The target is a bacterial DUF5615 domain-containing protein.

Target sequence: MKFLIDECLHTSLVAVAQDHGHDCFHINWLGLSGETDWDLMPRIVAEDFTFVTNNARDFRKLYAKEALHAGLVIIVPQVLPALQRELFLATLDELANRNDLVNEVIEMTIEDGEAILTRYALPE

Starting nanobody, numbered sequentially along the chain: QVQLQESGGGLVQAGGSLRLSCAASGSLDGVLQMGWYRQAPGKQRELVAAIHSSGVKQYANSVKGRFTISRDNAANTVYLQMNSLKPEDTAVYYCNVFIRRRDGTKEDYWGQGTQVTVSS

All structures and binding changes described here come from computational prediction, and none has been measured.

The first mutant changes the binder's Gln33 to Glu and Lys57 to Pro. Gln33, in CDR1, grazes the target's Glu94 and Asn97, while Lys57, in CDR2, forms a salt bridge with target Glu114 and backbone hydrogen bonds with Ala115 and Leu117. The pair produces much weaker predicted binding, with no reliable pose. Proline lacks both the charge and the backbone NH of lysine, and Glu33 could be repelled by target Glu94, so either mutation may be responsible. The starting design remains the template.

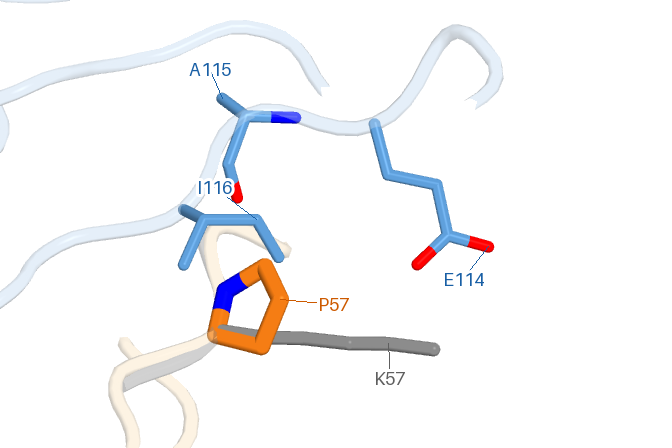
Lys57 to Pro, laid onto the earlier pose beside target Glu114, Ala115 and Ile116, with the old side chain gray, the new one orange and target residues blue. In every panel, a dashed line is a polar contact in that particular model; the discussion ignores those that don't recur across predictions.

Next, binder Val56 becomes Met. This CDR2 valine rests against the target's Ala90, Met108, Ala115 and Leu117. Compared with the template, the mutant is predicted to bind worse. Its placement on the target is uncertain, but a plausible reading is that this nonpolar patch suits compact valine better than a long, flexible chain.

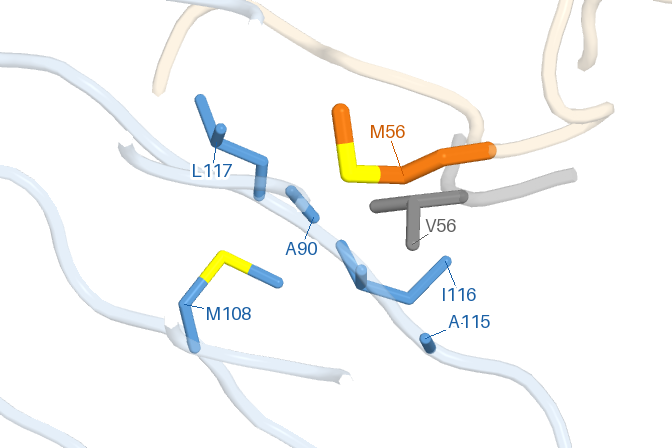
Val56 to Met among target Ala90, Met108, Ala115, Ile116 and Leu117.

In CDR3, Phe98 lies against target Asn97. Changing Phe98 to Arg gives a mutant that roughly ties with the template on predicted affinity. The arginine keeps that contact and adds a hydrogen bond to Asn97, while binder Val56 picks up target Ile116. The cost of taking a charged group partly out of water may offset these gains, and the mutation is not kept.

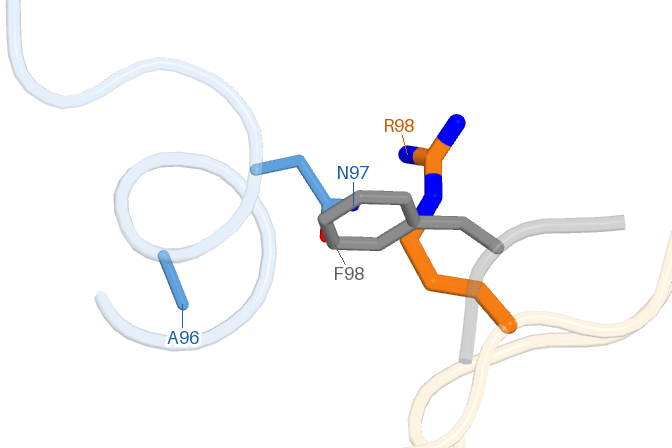
Phe98 to Arg beside target Ala96 and Asn97.

Lys106, also in CDR3, hydrogen bonds to the backbone of target Ala96. Upon mutation of Lys106 to Leu, the complex is predicted to form about as readily. Leucine only brushes Ala96, and binder Val56 again reaches target Ile116. The lost bond seems to be worth little, as is common where water can substitute. The template stays the same.

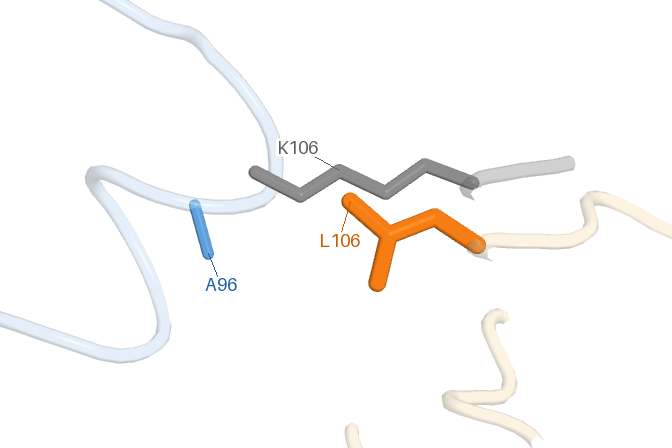
Lys106 to Leu beside target Ala96.

Binder Val56, on its patch of target Ala90, Met108, Ala115 and Leu117, now becomes Ser. What this produces in the prediction is far weaker binding. No dependable pose emerges. Small, polar serine probably covers the patch poorly, and together with the methionine result this suggests that both greasiness and shape matter here.

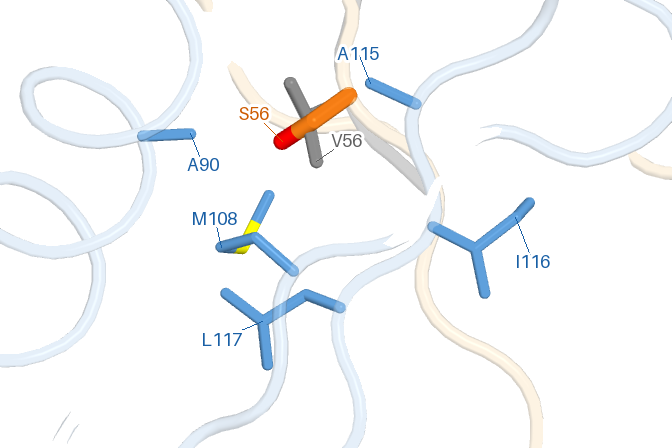
Val56 to Ser among target Ala90, Met108, Ala115, Ile116 and Leu117.

The following mutant changes Tyr59 to Asp, at a CDR2 position whose ring leans on target Ile116. Its predicted binding is judged worse than the template's. The model cannot settle on a pose, though trading a broad ring for a short, charged group would be expected to leave the isoleucine poorly covered.

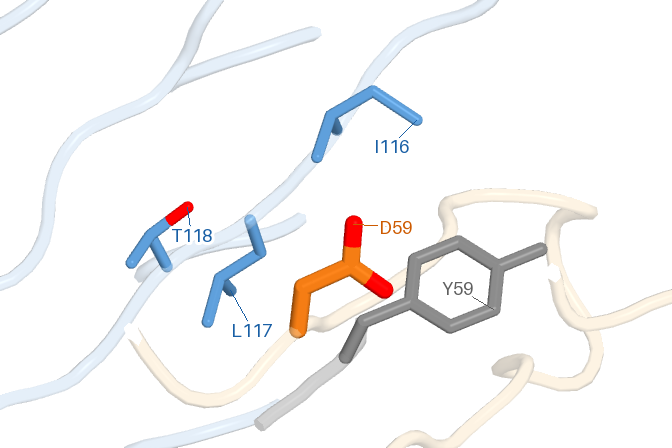
Tyr59 to Asp near target Ile116, Leu117 and Thr118.

His52, in CDR2, sits against target Glu94. The His52 to Lys mutant wins on predicted affinity by a wide margin. Lysine forms a salt bridge with Glu94, and CDR3 now engages the target's Arg98, through packing by binder Phe98 and a salt bridge from binder Asp108. Histidine is mostly uncharged at neutral pH, so a full positive charge likely suits the glutamate better and may help seat the rest of the binder. This mutant becomes the template.

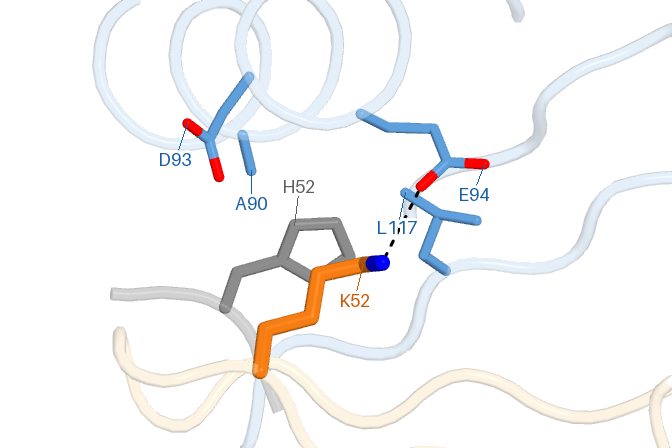
His52 to Lys near target Ala90, Asp93, Glu94 and Leu117.

Two CDR2 mutations come together next, Ser53 to Asp and Tyr59 to Phe. Ser53 has no lasting contact with the target, while Tyr59 touches target Ile116 and, in this template, pairs its backbone with Leu117. With both mutations, the complex is predicted to form more readily. Phe59 keeps the same contacts and Asp53 finds no steady partner, so the contacts neither explain the gain nor assign it to one mutation. Both are carried forward.

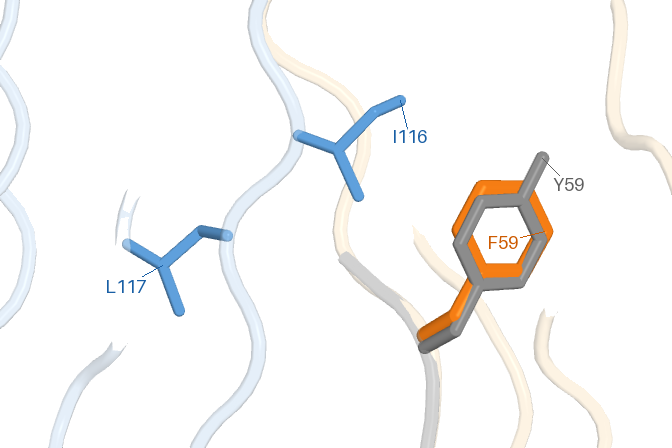
Tyr59 to Phe beside target Ile116 and Leu117.

Binder Phe59, with its ring on target Ile116 and its backbone bonded to Leu117, is then changed to Thr. The result is weaker predicted binding. The backbone bond survives, but the Ile116 contact disappears and binder Val56 loses target Ala115. Threonine appears too short to do the ring's job, so Phe59 stays.

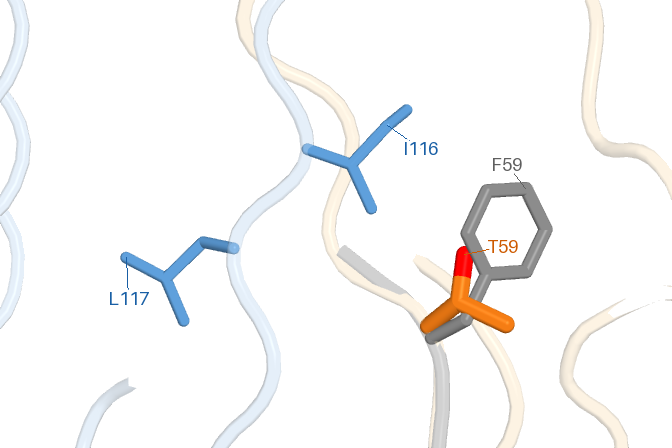
Phe59 to Thr beside target Ile116 and Leu117.

Asp108 to Gln alters the CDR3 residue that forms a salt bridge with target Arg98. Set against the template, this mutant's predicted binding is judged far worse. Glutamine makes no lasting contact, and binder Phe98 loses its hold on the arginine too. The negative charge probably keeps that arginine positioned for other contacts.

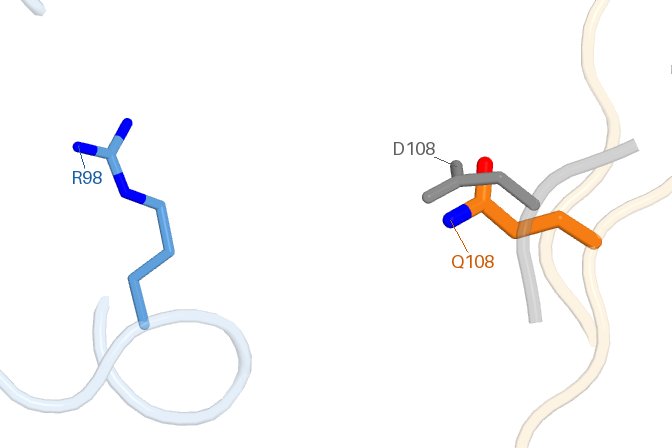
Asp108 to Gln near target Arg98.

Binder Phe98, which now touches target Asn97 and Arg98, is changed to Leu. The mutant beats the template on predicted affinity. Leucine keeps both contacts, and others appear: binder Leu32 meets target Asn97, binder Val56 meets target Ala90, and binder Asn96 hydrogen bonds to target Arg98. The smaller side chain may let its neighbours settle closer. Leu98 joins the template.

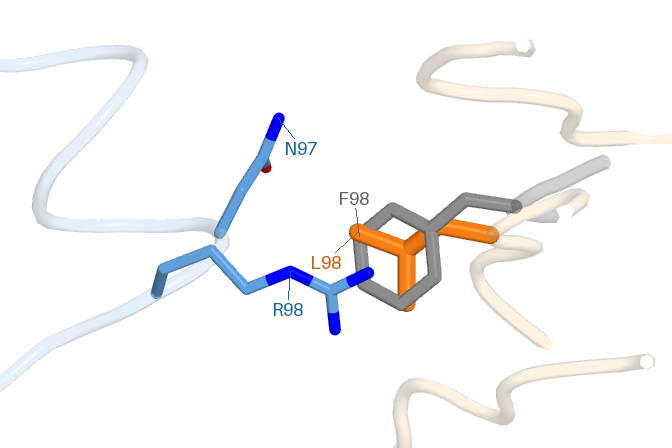
Phe98 to Leu beside target Asn97 and Arg98.

Gln58, in CDR2, lies against target Leu117. Upon mutation of Gln58 to Asn, the complex is predicted to form far less readily. Asparagine still touches Leu117, but binder Val56 loses target Ala90, and framework Lys64 loses a hydrogen bond to target Thr109. Shortening the side chain by one carbon may shift how CDR2 sits, although the local contacts do not account for so large a drop.

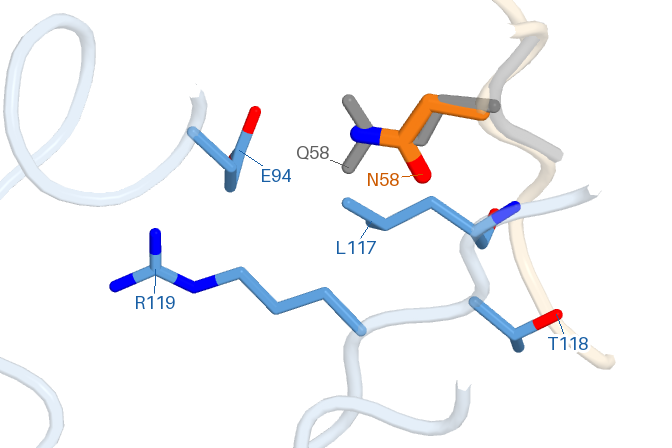
Gln58 to Asn near target Glu94, Leu117, Thr118 and Arg119.

Another mutant combines Phe59 to Leu with Leu98 to Phe. In the template, binder Phe59 contacts target Ile116 and the Leu117 backbone, and binder Leu98 contacts target Asn97 and Arg98. The combination yields weaker predicted binding. Both positions keep their partners and binder Lys57 gains packing on target Glu114, but the contacts from binder Leu32 to target Asn97 and from binder Asn96 to target Arg98 vanish. These arrived with Leu98, so its reversal probably contributes, while the effect of Leu59 is unresolved. Neither mutation is kept.

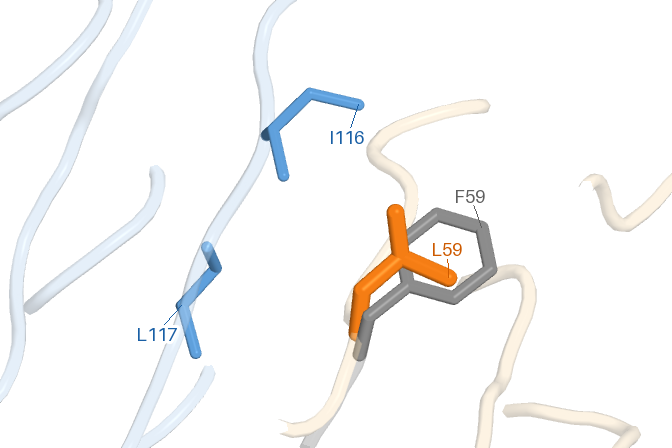
Phe59 to Leu beside target Ile116 and Leu117.

Val56 to Pro is then paired with Phe59 to Gln. Binder Val56 currently touches target Ala90 and Ala115, and Phe59 has its contacts with target Ile116 and Leu117. The mutant's predicted binding is judged much worse. Proline additionally reaches target Met108 and Ile116, while glutamine keeps the Leu117 bond and adds a backbone hydrogen bond to Thr118 but leaves Ile116. Binder Leu32 and Lys64 also lose target Asn97 and Thr109, respectively. Proline's rigid backbone, the missing ring or both may outweigh the new contacts.

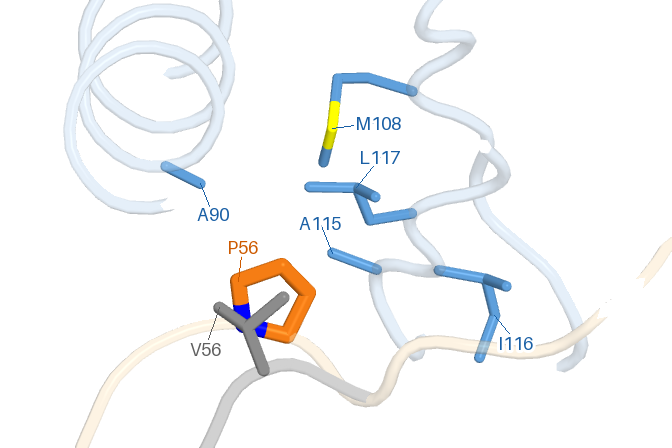
Val56 to Pro among target Ala90, Met108, Ala115, Ile116 and Leu117.

Phe59 to Tyr is combined with Arg100 to Glu. Binder Phe59 holds target Ile116 and Leu117, whereas Arg100, in CDR3, has no regular partner. This mutant is about level with the template on predicted affinity. Tyrosine reproduces the phenylalanine's contacts and Glu100 stays unengaged. Unless the effects cancel, either ring serves at position 59 and the charge at 100 matters little. The template is retained.

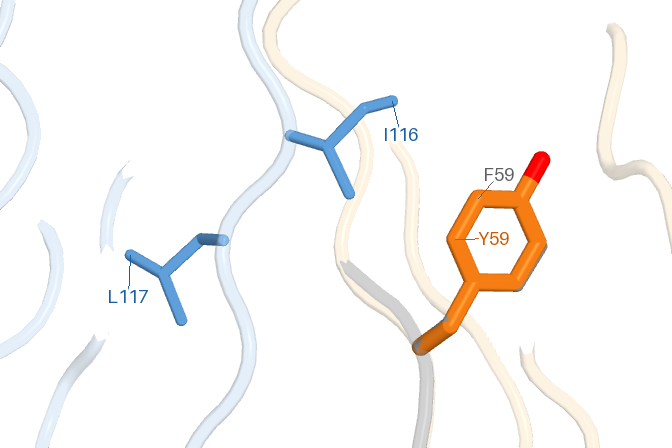
Phe59 to Tyr beside target Ile116 and Leu117.

Val56 to Ile comes with Asp108 to Tyr, changing the binder's contact with target Ala90 and Ala115 and its salt bridge to target Arg98. With these mutations, the complex is predicted to form far less readily. Isoleucine keeps only Ala90, and tyrosine merely skims target Asn97 and Arg98. Binder Tyr37 and Asn96 lose their hydrogen bonds to that arginine, and binder Leu32 loses Asn97. This echoes the earlier removal of Asp108, though Ile56 may share the blame.

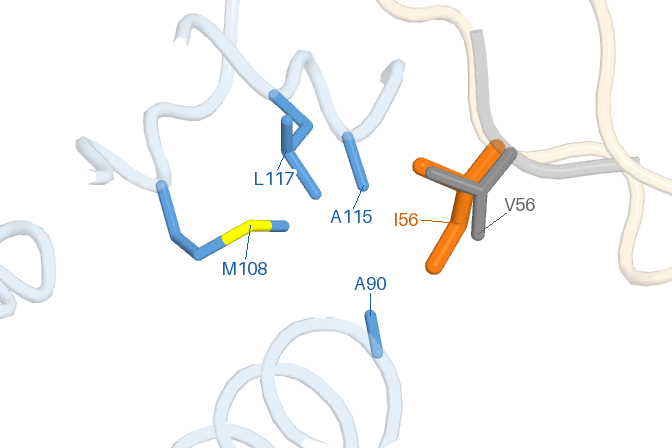
Val56 to Ile among target Ala90, Met108, Ala115 and Leu117.

The best design overall carries His52 to Lys, Ser53 to Asp, Tyr59 to Phe and Phe98 to Leu. It has a confidently modelled interface and is predicted to bind far better than the starting nanobody.

Final sequence: QVQLQESGGGLVQAGGSLRLSCAASGSLDGVLQMGWYRQAPGKQRELVAAIKDSGVKQFANSVKGRFTISRDNAANTVYLQMNSLKPEDTAVYYCNVLIRRRDGTKEDYWGQGTQVTVSS

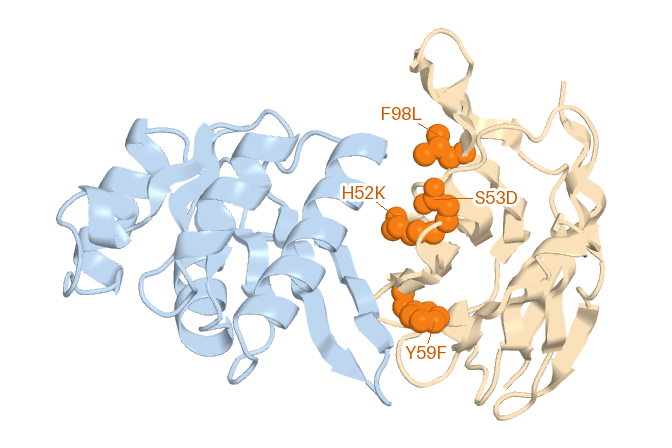
The whole final complex, with the target pale blue, the binder pale orange and the side chains that differ from the start as orange spheres.

Along the target's strand from Glu114 to Thr118, the predictions favor a CDR2 that pairs its backbone with Leu117 and offers a compact nonpolar valine at 56, glutamine at 58 and an aromatic ring at 59 over target Ile116. They favor a positive charge at 52 facing target Glu94, and binder Lys57 and Lys64 likewise meet target Glu114 and Glu111, although neither was tested alone. Around target Asn97 and Arg98, they favor leucine at binder position 98 and a negative charge at 108, supported by hydrogen bonds from binder Tyr37 and Asn96 to the arginine.

Binder positions 100 and 106 look tolerant, and Asp53 is of uncertain value, since it ends up near the like charge of target Asp93. The predictions argue against longer or polar side chains at 56, shortening Gln58, small polar or charged residues at 59 and removing the charge at 108. They also suggest caution with proline in this stretch of CDR2, which appeared only in double mutants that fared badly.